# Fitting a nanobody to the aromatic and charged face of a DUF5071 protein

This site on the DUF5071 domain-containing protein posed a mixed chemical problem: a binder had to cover tryptophan and tyrosine rings while accommodating the acids, bases and polar loops around them. All structures and effects described here were computed with a structural model, so they are plausible but untested.

Target: MDIRELIPKHKKDFESIEKLKTLDLEELKLILPELLEWLQDMNWPIAREIQTILLHFPEDLTPHIRRIFRTSDGEWKYWILYSLLTDLPKHILIDLKPDLERINNYPTEDEKSSDLKYIVEDLLQRLE

Starting nanobody: QVQLVESGGALVQPGGSLRLSCAASGFTVPIDAMRWYRQAPGKEREWVAGIFTYGNRTSYEDSVEGRFTISRDDARNTVYLQMNSLKPEDTAVYYCAAIVYPRLRPLEDYWGQGTQVTVSS

Backbone model:
Amino acid sequence: MDIRELIPKHKKDFESIEKLKTLDLEELKLILPELLEWLQDMNWPIAREIQTILLHFPEDLTPHIRRIFRTSDGEWKYWILYSLLTDLPKHILIDLKPDLERINNYPTEDEKSSDLKYIVEDLLQRLE
Amino acid sequence: QVQLVESGGALVQPGGSLRLSCAASGFTVPIDAMRWYRQAPGKEREWVAGIFTYGNRTSYEDSVEGRFTISRDDARNTVYLQMNSLKPEDTAVYYCAAIVYPRLRPLEDYWGQGTQVTVSS
């Protein structure tokens, strides 16, 4: 089966969600960036299902999360912080500490506009 | 008590317009996003539109885009759904929902009671 056919095709694609739940990490690794794009807006119906799937395999998320933090999409960063990083195991979250410190101390314009400071301070406090 | 109260549902003829309101009260932390769902008789509740608090970015289900507009009024802590060019297919109970981060816990969803919209000749 071509794993890329399981990437959701629209905001209400629960059929693809059910198929994604049958995959292991080796299969999911191939489409992590595409799955993370479905967390751009937690108002989207399938976003919670994608969040749940990704949190079963948290060990491989950090490089992709760093890539998101380098974009200019403050809303995407907001939802990544609030939906994903709040539920990451501490030993994985600590790998993102430098990125959280950068956002806290030197936020970009999109990060200021989306008011990321509240959640970033909360996450940094958890790592103390 | 945390509450979402929808209002403005009515009987309207095809092609008509209606404005729904959702008043939020009792929240002790900021609401992160608000959205509208609808449920027609015998069908699953379906997402209609959403609005992000900090950028006023909006998104819409394909069948309503161009006809419906979601907006918010920070001063009244209220979200609106302006529905134009209404069709019989838009007949449903419309529900307001909010996404909240309650600190130290996962995101939570809160739901209103719903308001009935009926579009018929």
């Amino acid at each position: 089966m071509d794993i890329r056919e399981l990437i959701p095709k629209h905001k209400k694609d629960f059929e693809s969600i059910e198929k994604l739940k049958t995959l292991d990490l080796e299969e999911l690794k191939l489409i992590l960036p595409e799955l993370l794009e479905w967390l751009q807006d937690m108002n989207w119906p399938i976003a919670r299902e994608i969040q749940t799937i990704l949190l079963h395999f948290p060990e491989d998320l950090t490089p992709h999360i760093r890539r998101i933090f380098r974009t200019s999409d403050g809303e995407w960063k907001y939802w990544i912080l609030y939906s994903l990083l709040t539920d990451l195991p501490k030993h994985i979250l600590i790998d993102l500490k430098p990125d959280l410190e950068r956002i806290n101390n030197y936020p970009t314009e999109d990060e200021k506009s989306s008011d990321l400071k509240y959640i970033v301070e909360d996450l940094l406090q958890r790592l103390e | 008590q945390v509450q979402l109260v929808e209002s403005g549902g009515a009987l309207v003829q095809p092609g008509g317009s209606l404005r729904l309101s959702c008043a939020a009260s009792g929240f002790t932390v900021p609401i992160d996003a608000m959205r509208w769902y609808r449920q027609a008789p015998g069908k699953e509740r379906e997402w209609v539109a959403g609005i992000f608090t900090y950028g006023n970015r909006t998104s819409y289900e394909d069948s309503v885009e161009g006809r419906f507009t979601i907006s918010r009024d920070d001063a009244r802590n209220t979200v609106y759904l302006q529905m134009n060019s209404l069709k019989p297919e838009d007949t449903a109970v419309y529900y307001c929902a909010a996404i909240v981060y309650p600190r130290l816990r996962p995101l939570e969803d809160y739901w209103g009671q719903g308001t009935q919209v009926t579009v018929s000749s």

Numbering is sequential along each chain and follows no antibody scheme. Each candidate carried substitutions in the nanobody and was compared with the incumbent, the best design up to that point.

## The CDRs around target Y78 and W79

The first candidate was R35K/F52L/R103T. Binder R35 had rested against target N43, F52 against E75, Y78 and W79, and R103 had bonded to target Y118 and D122. With these introduced, predicted affinity fell sharply. No reliable pose emerged, and although losing a ring and a salt bridge could have mattered, no single substitution could be blamed.

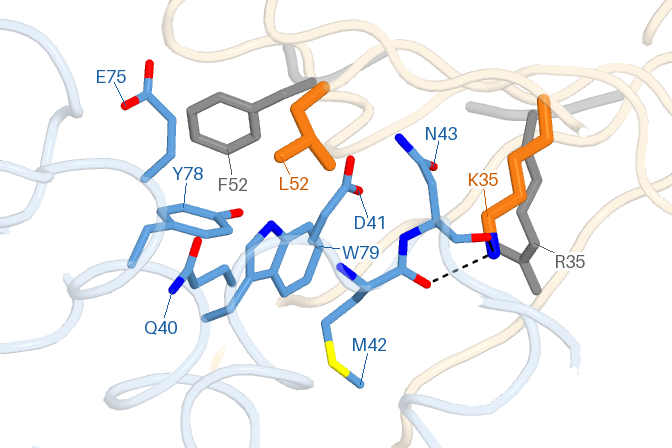
F52L and R35K near target N43, E75, Y78 and W79, with old side chains gray, new ones orange and target residues blue. Throughout, dashed lines are the polar contacts of just the one model drawn; the description keeps to bonds found in a majority of the models.

Y54R/N56G/I99V replaced a CDR2 tyrosine lying against target Y78, S114 and D115, an asparagine without a steady partner, and a CDR3 isoleucine touching target M42, N43 and W79. The combination enhanced predicted affinity and became the incumbent. R54 hydrogen-bonded to target Y78 and formed a salt bridge with D115, while G56 grazed target E75 and V99 met Y82. The new charge pair plausibly helped, though it was not isolated here.

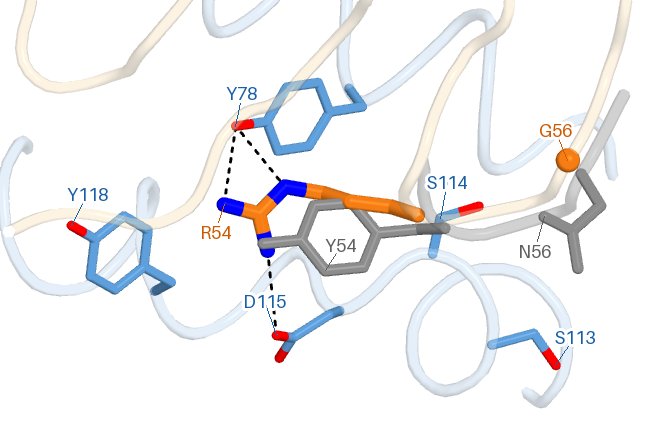
Y54R and N56G near target Y78, S114 and D115.

D32E/R54Q/R57K altered two hydrogen-bond partners of target Y78, along with the arginine bridging target D73 and E75. The short version: likely much worse binding. The model could not place the binder confidently. Two substitutions conserved charge, but glutamine could not reproduce the salt bridge to target D115, one possible cause.

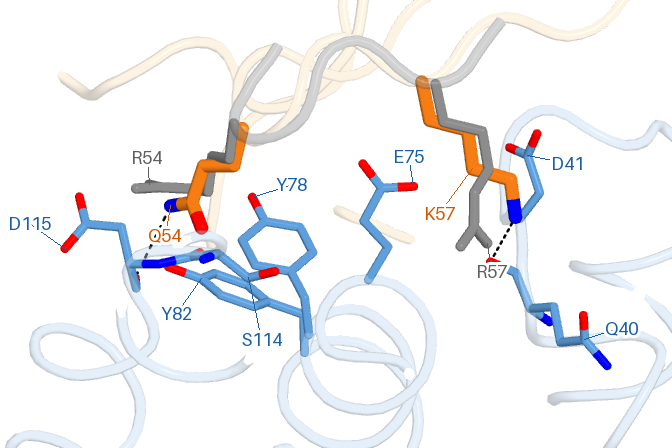
R54Q and R57K near target E75, Y78 and D115.

R54G/V99L removed the side chain paired with target D115 and enlarged the one touching target Y82. Versus the incumbent, this variant was probably the weaker binder. G54 only brushed target S113, and L99 settled against M42 and W79. That packing apparently did not make up for the lost polar contacts, which included binder R35's hydrogen bonds.

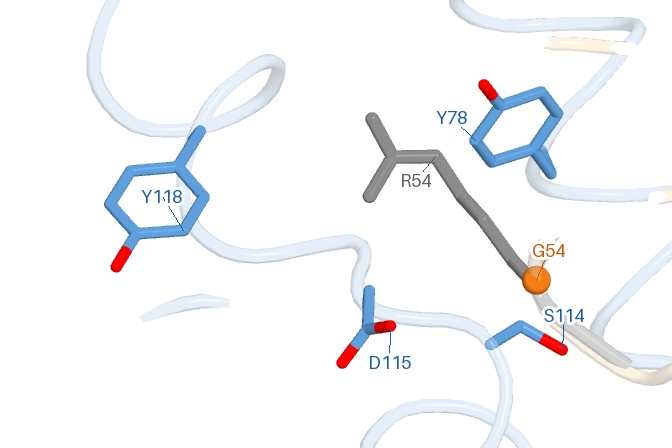
R54G near target Y78, S114 and D115.

## CDR3, CDR2 and the charged rim

L104R/L107P changed two CDR3 leucines, the first without a steady contact and the second against target R48. With both introduced, modelled affinity rose, and this became the incumbent. R104 formed a salt bridge with target D122 despite lying against the like-charged R126, and P107 kept the R48 contact. Either the added charge pair or proline's stiffening of the loop could have contributed.

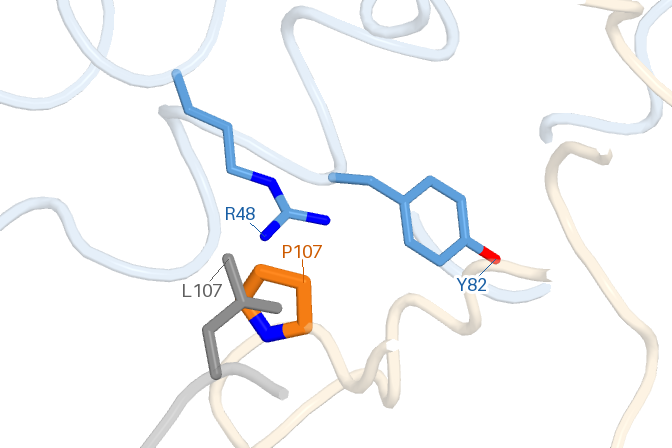
L107P near target R48 and Y82.

R54S changed only the arginine that engaged target Y78, S114 and D115. The substitution greatly reduced predicted affinity and left no trustworthy pose. Serine presumably lacked both the reach and the charge to serve those partners.

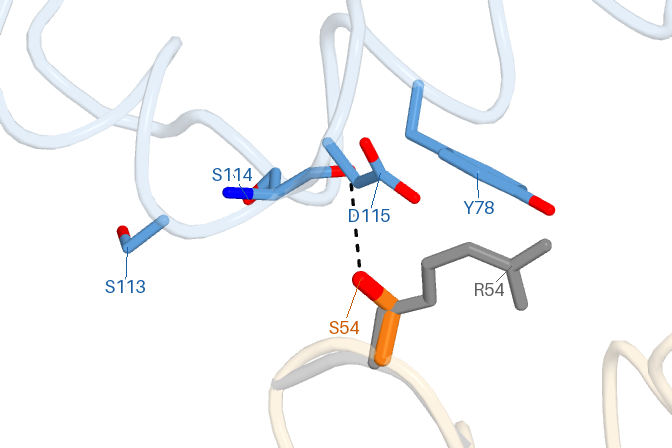
R54S near target Y78, S114 and D115.

A33E/R54T/P107Y replaced that arginine again, plus the alanine against target W79 and the proline against target R48. In short, binding was likely far worse. No dependable pose was available to inspect. Losing R54 may have sufficed, and pressing an acid against a tryptophan could have added a desolvation cost.

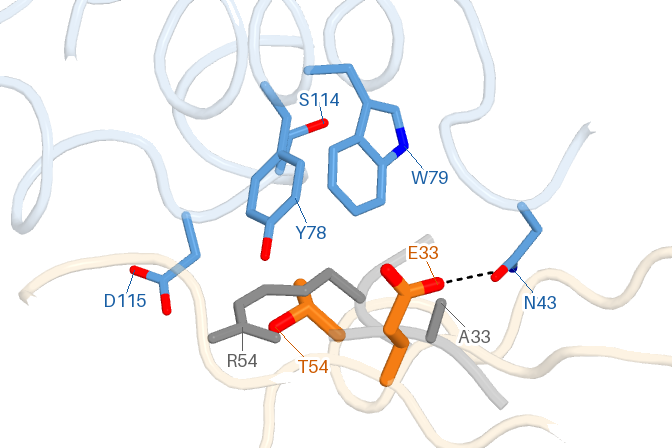
R54T and A33E near target Y78, W79 and D115.

## The target loop from D41 to W44

In R35G/R57A/S59N, the outgoing R35 had hydrogen-bonded to target N43 and the M42 backbone, R57 had held target D73, E75 and the Q40 backbone, and S59 had bonded to target D41. Against the incumbent, this was probably a much weaker binder. G35 made no lasting contact, A57 offered only a backbone hydrogen bond to target E75, and N59 bonded to D41 and W44. The lost salt bridges were one plausible cost among several.

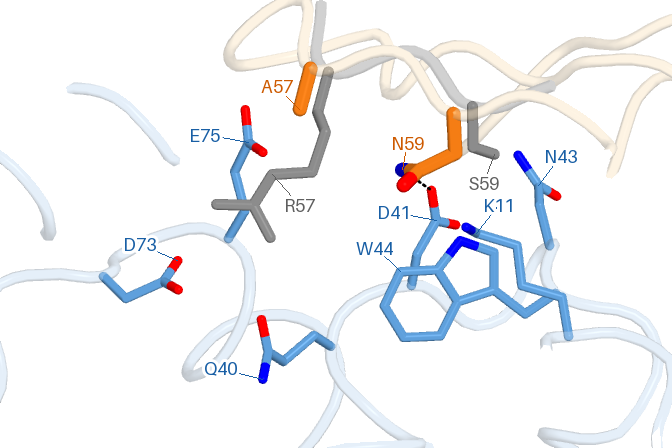
S59N and R57A near target D41, W44, D73 and E75.

R35N alone replaced the CDR1 arginine, which had bonded to target M42 and N43 while sitting close to target R48. With it introduced, predicted affinity rose, giving a new incumbent. N35 kept a hydrogen bond to target N43, and binder W47 and S59 gained contacts with target W44. The neutral amide probably relieved repulsion from R48 while still satisfying the loop.

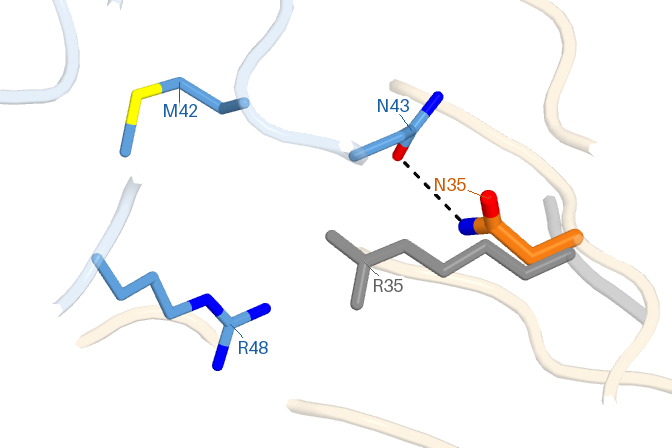
R35N near target M42, N43 and R48.

## Contacts with the target helices and neighbouring loops

R104Y/D109I replaced the CDR3 residues paired with target D122 and R48, respectively. These substitutions strongly reduced computed affinity. Y104 merely skimmed target D122 and Q125, and I109 found no steady partner, suggesting that uncharged bulk compensated poorly for two salt bridges.

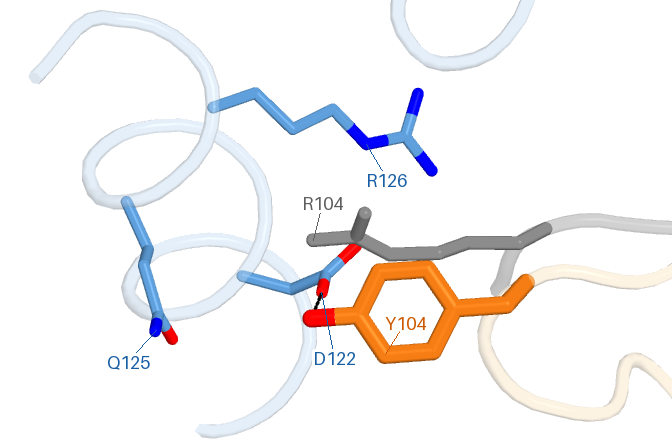
R104Y near target D122, Q125 and R126.

V99Q exchanged a valine that by then only grazed target N43 and R48. The short version: likely much poorer binding. Q99 hydrogen-bonded to N43 and touched target W79, but the pose shifted, and binder D32 lost its hold on target Y78 and W79. The longer, polar side chain seemed to gain local contacts at the expense of the overall fit.

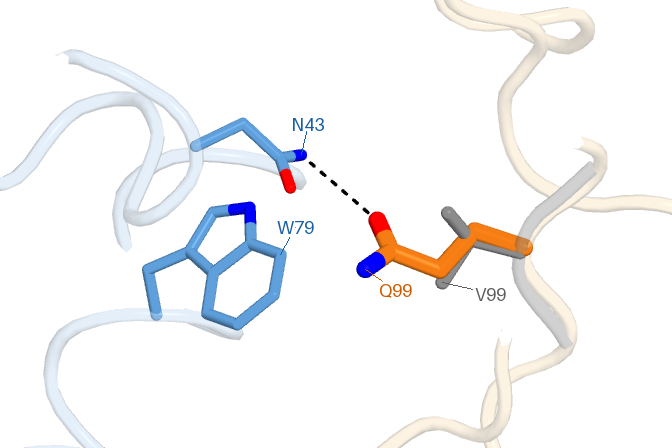
V99Q near target N43 and W79, with the old binder laid onto the new pose.

R57H/D109E changed the arginine spanning target D73 and E75 and the aspartate paired with target R48. Versus the incumbent, this variant probably bound far more weakly. H57 hydrogen-bonded to E75 without either salt bridge, and E109 no longer held R48. Histidine is mostly neutral, and glutamate's extra carbon may have misplaced an otherwise suitable charge.

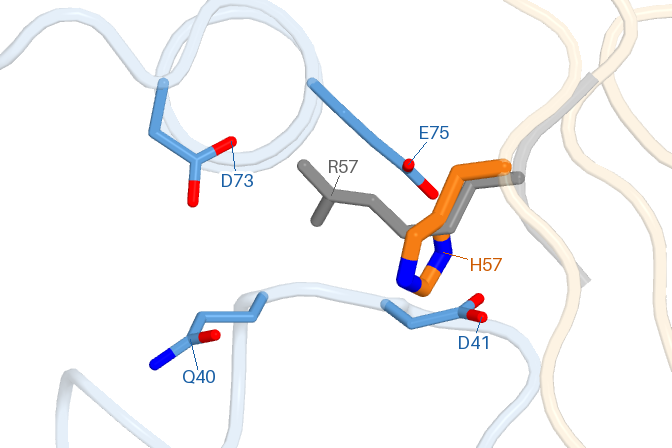
R57H near target D73 and E75.

N35R/R54Y/Y101F restored the starting residues at the positions bonded to target N43 and D115, and removed the hydroxyl from a tyrosine lying against target W79 and Y82. With these introduced, expected affinity fell steeply. R35 again approached target R48, Y54 touched D115 without a salt bridge, and F101 retained only Y82. Poorer electrostatics was a reasonable explanation, leaving the hydroxyl's own value unresolved.

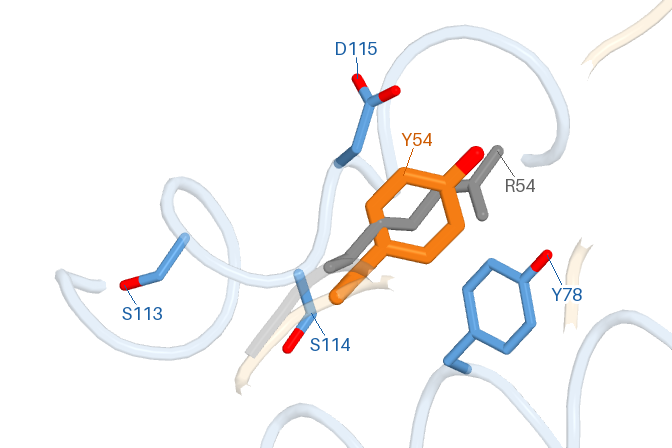
R54Y near target Y78, S114 and D115.

F52T/R104Y removed the ring covering target E75, Y78 and W79, together with an arginine paired with target D122. The pair markedly reduced predicted affinity. T52 hydrogen-bonded to E75, while Y104 this time bonded to D122 and lay against target T86 and R126. Binder D32 and A33 also lost packing on the target's rings, so uncovering that aromatic patch may have outweighed the new bonds.

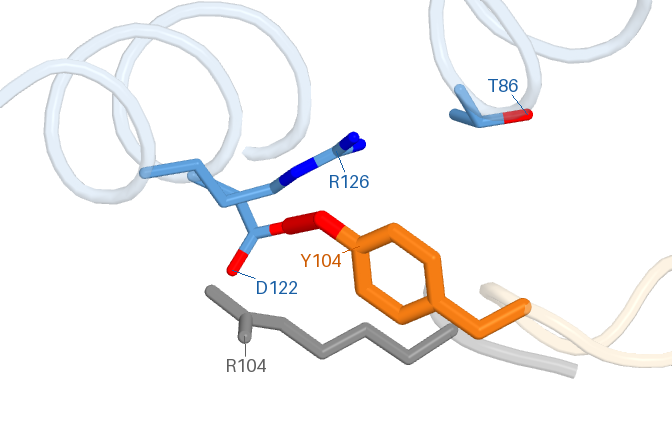
R104Y near target T86, D122 and R126.

## CDR2 beside target D41 and W44

S59N by itself replaced a serine hydrogen-bonded to target D41 and W44. In brief, binding was likely much worse. N59 kept both bonds and added packing against W44, so the contacts did not explain the result.

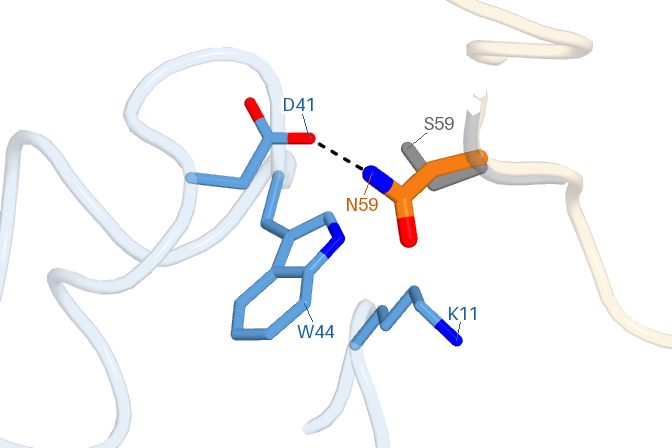
S59N near target K11, D41 and W44.

N35T/S59F/D109I changed that same serine and the binder's partners for target N43 and R48. Compared with the incumbent, this was probably a far weaker binder. The model settled on no convincing pose. Phenylalanine could not supply serine's hydrogen bonds, nor isoleucine a salt bridge, and either loss may have contributed.

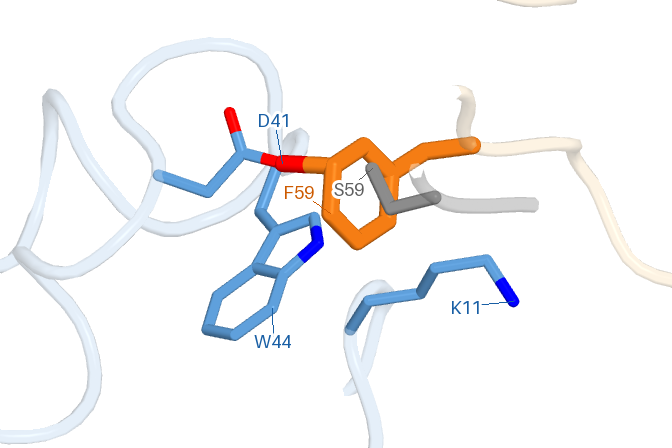
S59F near target K11, D41 and W44.

## The whole interface

The best design overall carried R35N/Y54R/N56G/I99V/L104R/L107P. Its interface was modelled with confidence, and it was predicted to bind far better than the starting nanobody.

Final nanobody: QVQLVESGGALVQPGGSLRLSCAASGFTVPIDAMNWYRQAPGKEREWVAGIFTRGGRTSYEDSVEGRFTISRDDARNTVYLQMNSLKPEDTAVYYCAAVVYPRRRPPEDYWGQGTQVTVSS

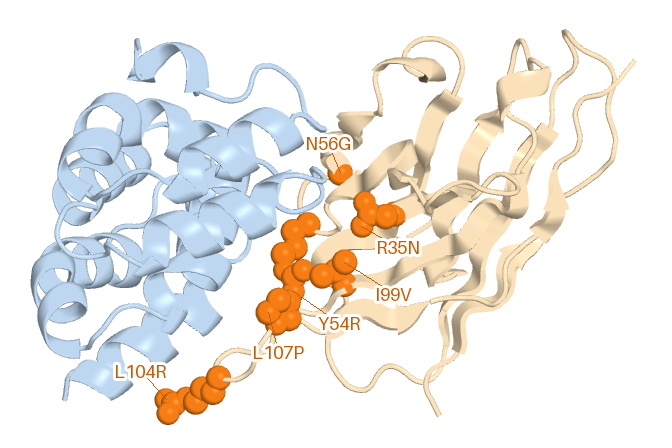
The final complex, with the target pale blue, the binder pale orange and side chains that differ from the start as orange spheres.

The predictions favored aromatic cover over the target's rings: binder F52 and Y101 against Y78, W79 and Y82, supported by D32 and a small A33, with framework W47 against target W44 and P45.

Around that patch, they favored matched charges. Binder R54 paired with target D115, R57 with D73 and E75, and R103 and R104 with D122. Binder D109 answered target R48, while framework E46 and E61 met target K12. Of these, only R54 was tested by a single substitution.

Beside the target's D41 to W44 loop, the model preferred compact, neutral side chains: asparagine at binder position 35, serine at 59 and valine at 99. It argued against shortening R54, putting arginine at 35 near target R48, enlarging 59 or 99, or trading salt bridges and aromatic packing for extra hydrogen bonds.